# Fitting a helical minibinder to a Pseudomonas conjugative element protein

A hydrophobic patch with a polar rim poses an awkward chemical problem: a binder has to cover the greasy middle without stranding charges or hydrogen-bonding groups at the edge. The site here, on an integrating conjugative element protein from Pseudomonas, is of that kind, with leucines and valines lying beside arginines, a glutamate and exposed backbone.

The target sequence: MPVRTARMTPGTVQGRIINAPGLQPLFLVGDDETSRRWLQERGAVLKQMQAVGLVVNVATPERLAVVRSWLPDALVSPASGDELSQRLGLNHYPVLITPTAIEQ

The starting binder, 73 residues long: DDDDDDEDFDEIFDEMAASFGDSSLLQALVSIARKAAKKAAKKSRKKRRKFIEKQKKYIQQWLELLAELANQQ

The two are predicted to dock like this:
Amino acid sequence: MPVRTARMTPGTVQGRIINAPGLQPLFLVGDDETSRRWLQERGAVLKQMQAVGLVVNVATPERLAVVRSWLPDALVSPASGDELSQRLGLNHYPVLITPTAIEQ
Amino acid sequence: DDDDDDEDFDEIFDEMAASFGDSSLLQALVSIARKAAKKAAKKSRKKRRKFIEKQKKYIQQWLELLAELANQQ
Repeated sequence: MPVRTARMTPGTVQGRIINAPGLQPLFLVGDDETSRRWLQERGAVLKQMQAVGLVVNVATPERLAVVRSWLPDALVSPASGDELSQRLGLNHYPVLITPTAIEQ
Repeated sequence: DDDDDDEDFDEIFDEMAASFGDSSLLQALVSIARKAAKKAAKKSRKKRRKFIEKQKKYIQQWLELLAELANQQ
């Protein structure tokens, strides 16, 4: 840390259909208020699908611990989201990637 | 040789991490997979091996998706 994702900012993600059977569901979040609200609103769904997450914008271990506290049952790792942003055309977080969709 | 022990599953994930180089996504997926397998290992040795194979398949699916997207340029 710090972990930064130059290609992504908090914002709205337009949903789209994909076909990736067996893909581990993965969410991308930052340490911002939009990500906090999203994690707490989506928490039950994310837990049910056993999604794991990347914290793509976090400056310190202390802030990472705050993000972990918003959904403590989920496994997350700090990591740049720039690779996914470039490959999937993602410009904003929070976002969830599942076998059938990329959606907020 | 001892794929059923905790020491062996760390080696499996260490080998994957070494092969993924500077990919921050793949490194994070290995870290998450290691944590998930470690939690499962506390319950049963047989469930631990099954969980490790599941984590390997998840990482492989991400590798396949990334490979498909890289070829769309």

All structures and binding effects here are model predictions, and experiments might show something different.

The binder met the target mainly through its second and third helices. Its Ile32 rested on the target's strands, and its Trp62 packed against target Leu23, Leu26, Leu84 and Ile97. Each candidate was built on the current lead, the best design up to that point, and compared with it.

## The second helix and the target's strands

The first candidate had alanine in place of Leu25 and prolines in place of Lys35 and Ala70, and was expected to bind less avidly than the current lead. Binder Ala25 still reached target Leu84, but Pro35 lost lysine's contact with target Leu75, and Pro70 only grazed target Arg87. A few contacts formed elsewhere. Prolines tend to disrupt helices, though no single substitution could be blamed.

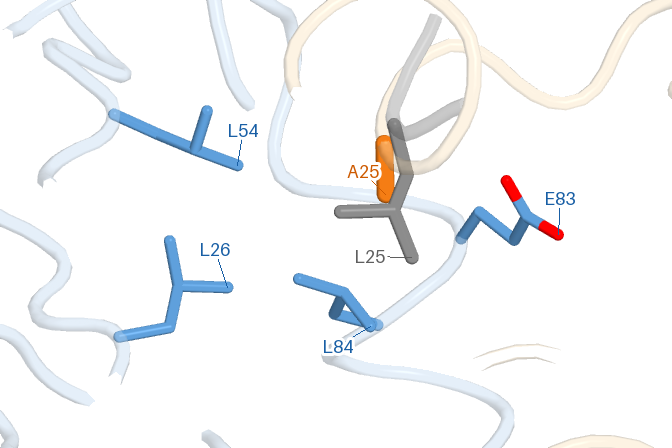
Alanine in place of Leu25, with target Leu26, Leu54, Glu83 and Leu84; old side chains are gray, new ones orange and target residues blue. Each close-up shows one of several predicted models, with close polar atoms joined by dashes; the text goes by what most predictions agree on, which may be fewer bonds.

Carrying valine in place of Ile32, the binder was impaired in predicted binding. Isoleucine had packed against target Val52, Leu75, Val76 and Ser77. Valine, one carbon smaller, let go of Val76, and binder Lys35 came away from target Leu75. The smaller side chain probably left this patch underfilled.

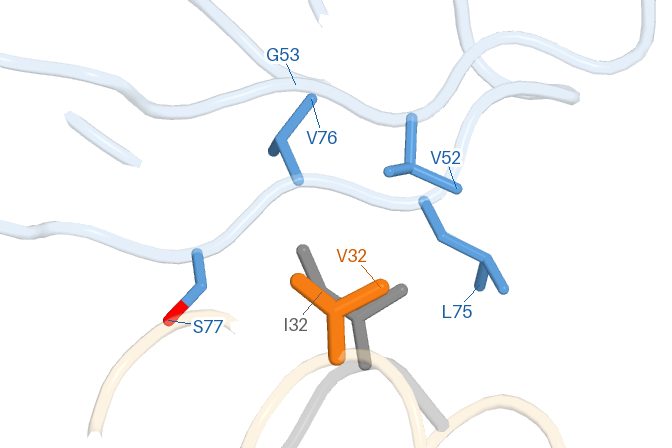
Valine in place of Ile32, with target Val52, Leu75, Val76 and Ser77.

With arginine in place of Lys39, modelled binding was about the same. The lysine had no steady partner, whereas arginine lay against target Leu75 and hydrogen-bonded to the backbone of target Asp73. Such peripheral contacts may gain little over contact with water, and the substitution was not kept.

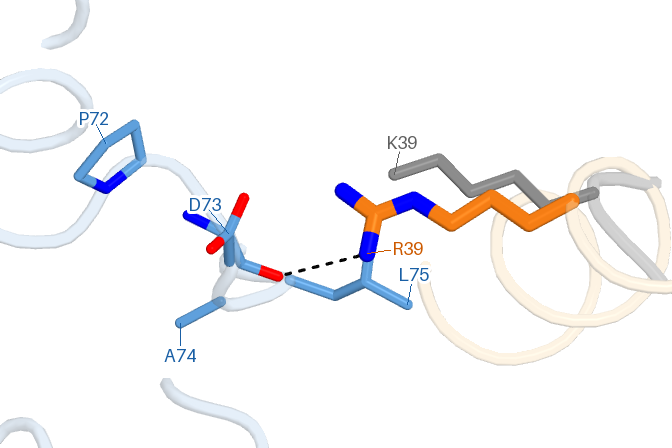
Arginine in place of Lys39, near target Asp73 and Leu75.

## Along the third helix

The binder with methionine in place of Leu69 was expected to bind about as avidly as the current lead. Both side chains packed against target Arg87 and Leu88, so one nonpolar group seemed to stand in for the other. Binder Leu66 gained packing on Arg87 while binder Lys35 lost it on target Leu75. Leucine stayed.

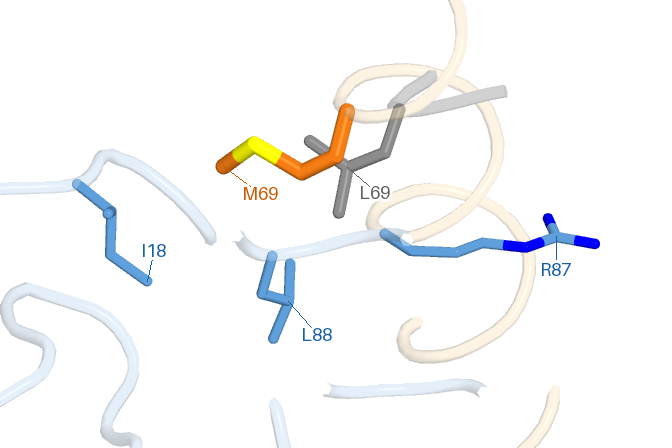
Methionine in place of Leu69, with target Ile18, Arg87 and Leu88.

Valine in place of Tyr58 left the binder impaired in computed binding. Valine still touched target Gln24, as tyrosine had, so the contacts did not fully explain the loss. A broad ring may cover glutamine better than a short, branched side chain can.

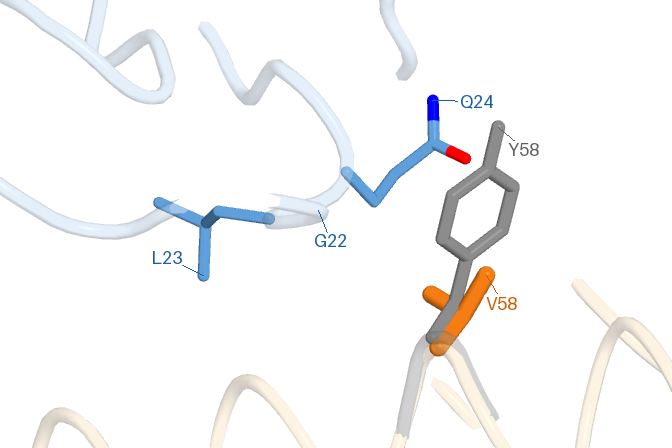
Valine in place of Tyr58, beside target Gly22, Leu23 and Gln24.

## The patch around target Leu75

Predicted binding with serine in place of Ile32 was far weaker. Where isoleucine had covered target Val52, Leu75, Val76 and Ser77, the model could no longer place the binder reliably. A small hydroxyl side chain presumably offers this largely nonpolar surface too little, extending the trend seen with valine.

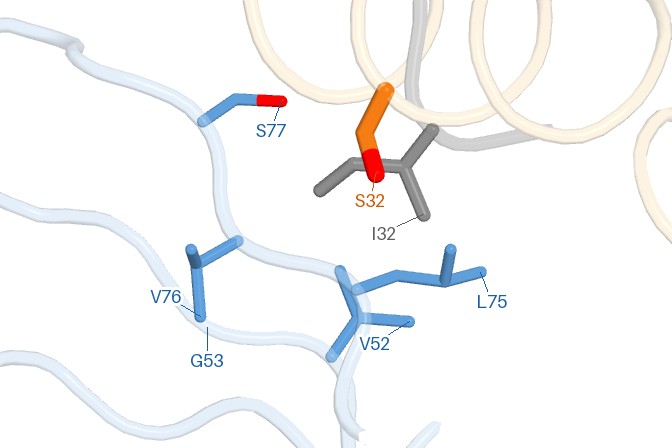
Serine in place of Ile32, with target Val52, Leu75, Val76 and Ser77.

A candidate with isoleucine in place of Leu25, valine in place of Ile32 and glutamine in place of Lys35 was expected to bind about as avidly as the current lead. Binder Ile25 kept target Leu84 and added packing and a backbone hydrogen bond with target Glu83, while Val32 lost target Ser77. Gln35 traded lysine's contact with target Leu75, and its closeness to target Arg68, for a hydrogen bond to the target's Val76 backbone. Since valine alone had hurt, one or both companions probably compensated. None was kept.

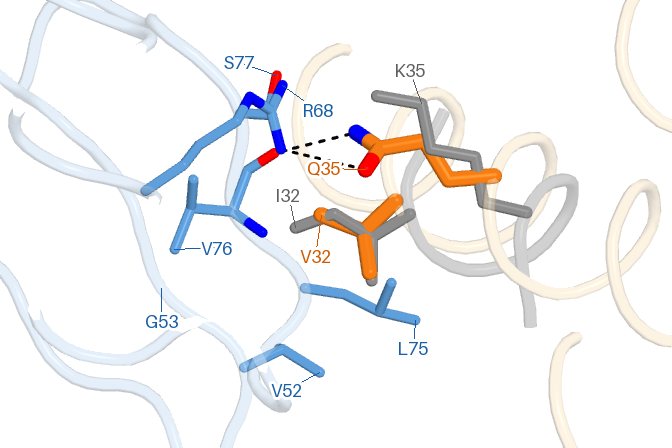
Valine in place of Ile32 and glutamine in place of Lys35, with target Val52, Arg68, Leu75 and Val76.

## Around target Leu23 and the edges of the site

Carrying phenylalanine in place of Leu65, the binder was improved in predicted binding. Leucine had reached only target Leu23, but the ring also met target Ile18, Ala20 and Leu88. Binder Gln61 lost its own contact with Leu23. The larger side chain apparently filled a hydrophobic recess that leucine had left partly empty, and this candidate became the current lead.

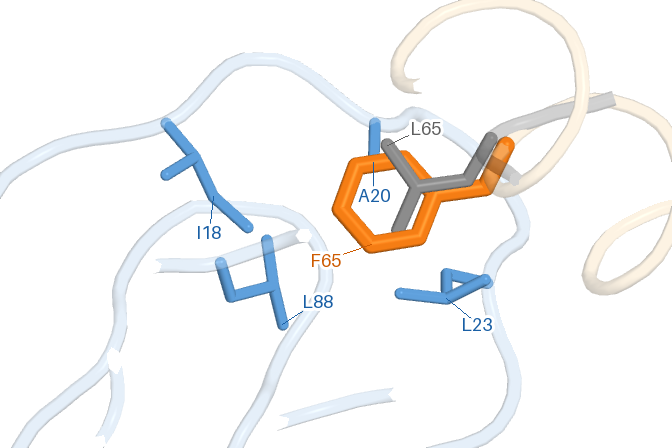
Phenylalanine in place of Leu65, among target Ile18, Ala20, Leu23 and Leu88.

After histidine went in place of Lys39, modelled binding was about the same. Lysine had only brushed target Leu75, and histidine found no lasting partner. With little apparently at stake here, lysine stayed.

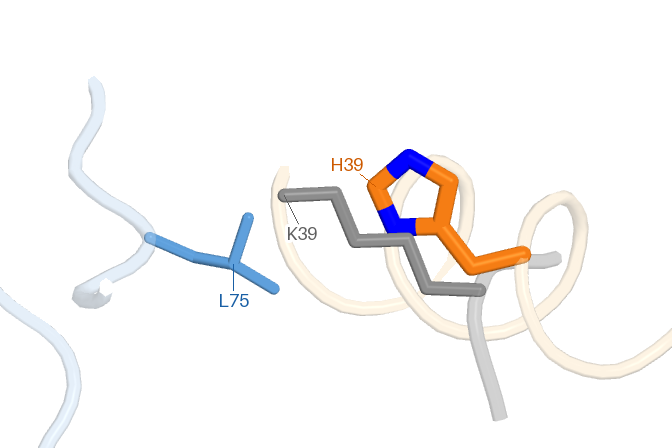
Histidine in place of Lys39, near target Leu75.

The binder with asparagine in place of Ala28 was expected to bind less avidly than the current lead. Alanine had sat lightly against target Leu54, Ser77 and Ala79, and asparagine packed against Ala79. Binder Ser24 and Leu25 gained hydrogen bonds to target Glu83, but binder Ile32 lost target Val76, and binder Leu66 and Leu69 lost contacts with target Arg87. The added bulk may have nudged the whole binder out of position.

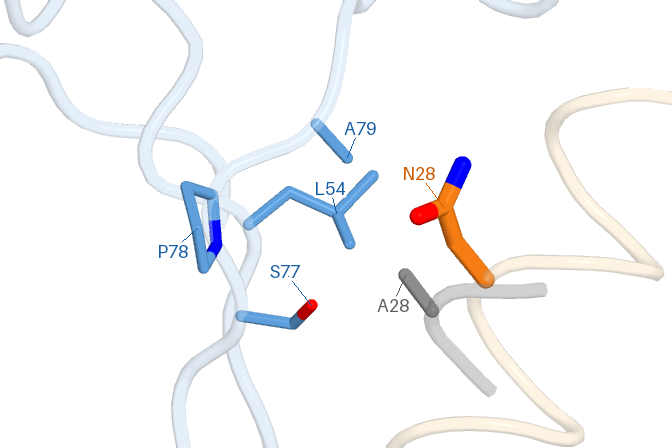
Asparagine in place of Ala28, with target Leu54, Ser77 and Ala79.

With arginine in place of Leu66, the binder was impaired in computed binding. Leucine had packed against target Arg87 and hydrogen-bonded to it through the backbone. Arginine formed a salt bridge with target Glu83, but lost that hydrogen bond and brought a positive charge close to Arg87. Those costs plausibly outweighed the new ion pair.

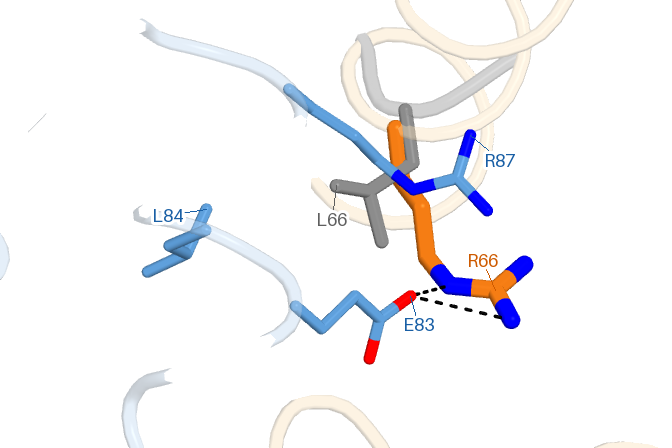
Arginine in place of Leu66, with target Glu83, Leu84 and Arg87.

## Near target Gln24 and Leu26

With phenylalanine in place of Leu29, serine in place of Lys39 and lysine in place of Tyr58, predicted binding was weaker. Binder Phe29 packed against target Leu26, which leucine had only skimmed, Lys58 added a hydrogen bond to target Gln24, and Ser39 made no steady contact. However, binder Leu66 and Leu69 lost contacts with target Arg87. Removing the tyrosine ring may have hurt again, but the three effects could not be separated.

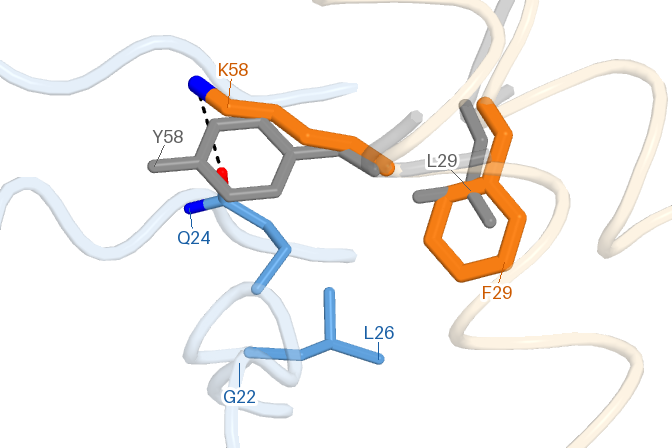
Lysine in place of Tyr58 and phenylalanine in place of Leu29, with target Gly22, Gln24 and Leu26.

The binder with methionine in place of Leu29 was expected to bind less avidly than the current lead. Both side chains made only glancing contact with target Gln24 and Leu26, so the contacts offered no explanation.

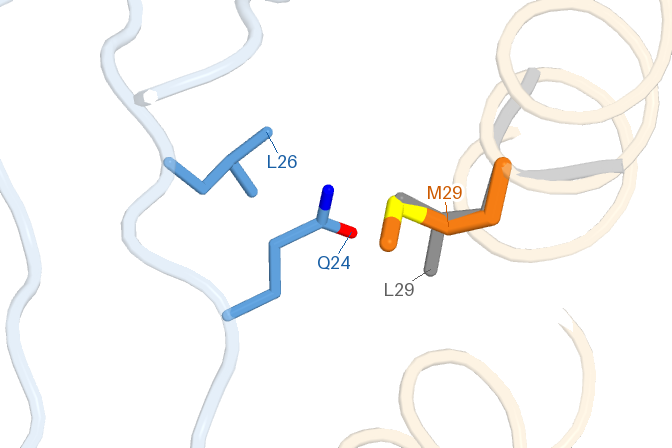
Methionine in place of Leu29, near target Gln24 and Leu26.

## The polar rim

Carrying glutamine in place of Lys35, this time alone, the binder was improved in predicted binding. Lysine had held a positive charge near target Arg68. Neutral glutamine packed against target Leu75 and hydrogen-bonded to the backbone of target Val76, although binder Leu69 lost its contact with target Arg87. Replacing a repulsion with a hydrogen bond probably accounted for the gain, and this candidate became the current lead.

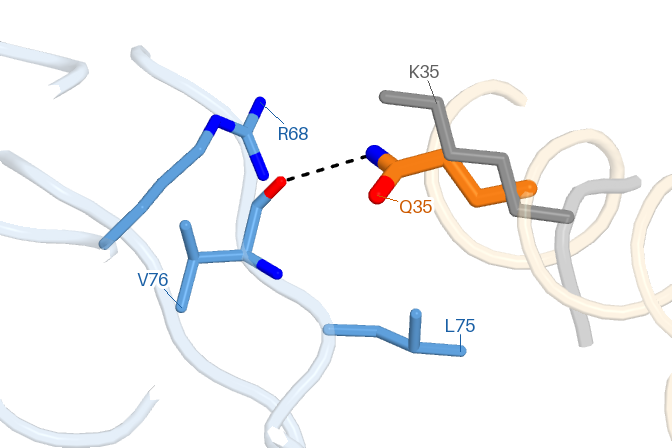
Glutamine in place of Lys35, with target Arg68, Leu75 and Val76.

On this new background, modelled binding with arginine in place of Lys39 was about the same. Lysine now packed against target Leu75, and arginine did likewise while adding a hydrogen bond to the target's Asp73 backbone. Once more that bond brought no evident benefit, and lysine stayed.

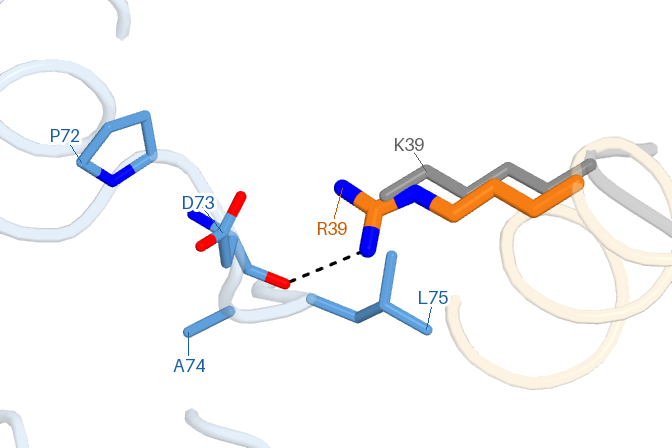
Arginine in place of Lys39, beside target Asp73 and Leu75.

A candidate with alanine in place of Ser24, phenylalanine in place of Ile52 and asparagine in place of Gln61 was expected to bind more avidly than the current lead. Binder Ala24 gave up serine's hydrogen bond to the target's Ser80 backbone, and binder position 52 had no steady target contact before or after. Asn61 kept glutamine's packing on target Gly22 and added a hydrogen bond to its backbone. That bond may have helped, as might alanine's preference for helices, but no substitution was tested alone. All three passed into the current lead.

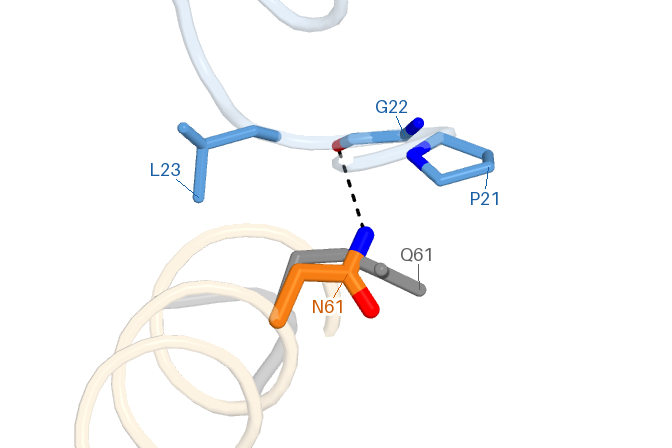
Asparagine in place of Gln61, with target Pro21, Gly22 and Leu23.

## Facing the target's Glu83 to Leu88 helix

With asparagine in place of Leu25, the binder was impaired in computed binding. Leucine had simply packed against target Leu84. Asparagine kept that contact, reached target Leu54 and hydrogen-bonded to the backbone of target Ser80 and Leu84. Stripping water from an amide between leucines may have cost more than those bonds repaid.

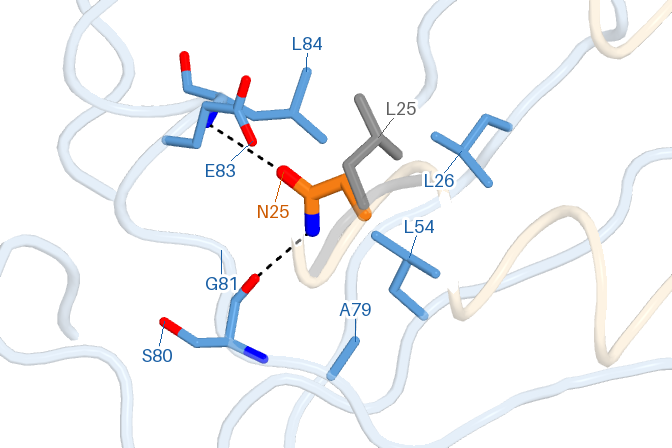
Asparagine in place of Leu25, with target Leu54, Ser80 and Leu84.

With glutamate in place of Tyr58, glycine in place of Leu66 and histidine in place of Leu69, predicted binding was far weaker. The three binder positions kept their respective contacts with target Gln24, Arg87 and Leu88. Elsewhere, binder Gln35 lost target Leu75, and binder Lys54 lost a hydrogen bond to target Gln50. Reduced hydrophobic surface and a helix loosened by glycine were plausible causes, though neither was isolated.

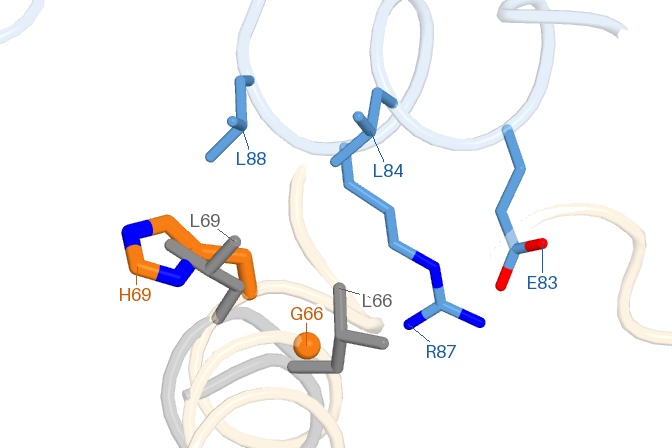
Histidine in place of Leu69 and glycine in place of Leu66, with target Glu83, Leu84, Arg87 and Leu88.

## What this target wants

The best design carried Ala24, Gln35, Phe52, Asn61 and Phe65. It was predicted to bind far better than the starting binder, with a confidently modelled interface.

Its sequence: DDDDDDEDFDEIFDEMAASFGDSALLQALVSIARQAAKKAAKKSRKKRRKFFEKQKKYIQNWLEFLAELANQQ

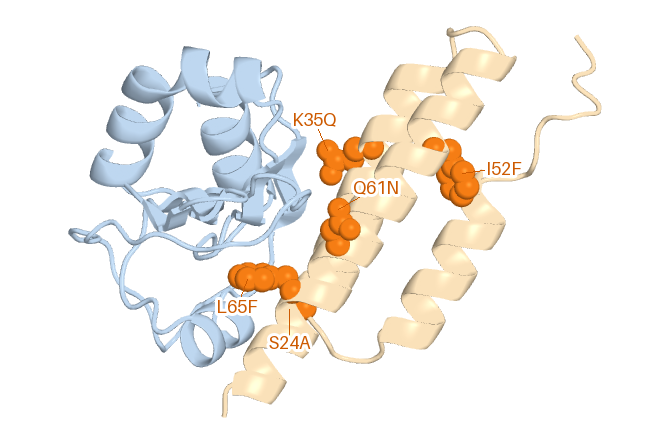
The final complex, with the target pale blue, the binder pale orange and side chains that differ from the start as orange spheres.

The predictions favored a well-filled hydrophobic core: binder Ile32 on the patch around target Val52 and Leu75, Phe65 against target Ala20, Leu23 and Leu88, and Leu25 on target Leu84. Binder Trp62 sat at the center, though it was never varied. Around these, the models preferred the binder's Tyr58 ring on target Gln24, a small residue at 28 and leucines at 29 and 66. Position 69 accepted leucine or methionine, and position 39 was tolerant.

At the rim, the predictions favored a neutral amide reaching target backbone, clearly at binder position 35 and possibly at 61. They disfavored shrinking binder Ile32, putting asparagine at 25 or 28, and placing positive charge beside target Arg68 or Arg87. Candidates with proline or glycine in the helices also fared worse, although always alongside other changes. Extra hydrogen bonds alone were no reliable guide to stronger predicted binding.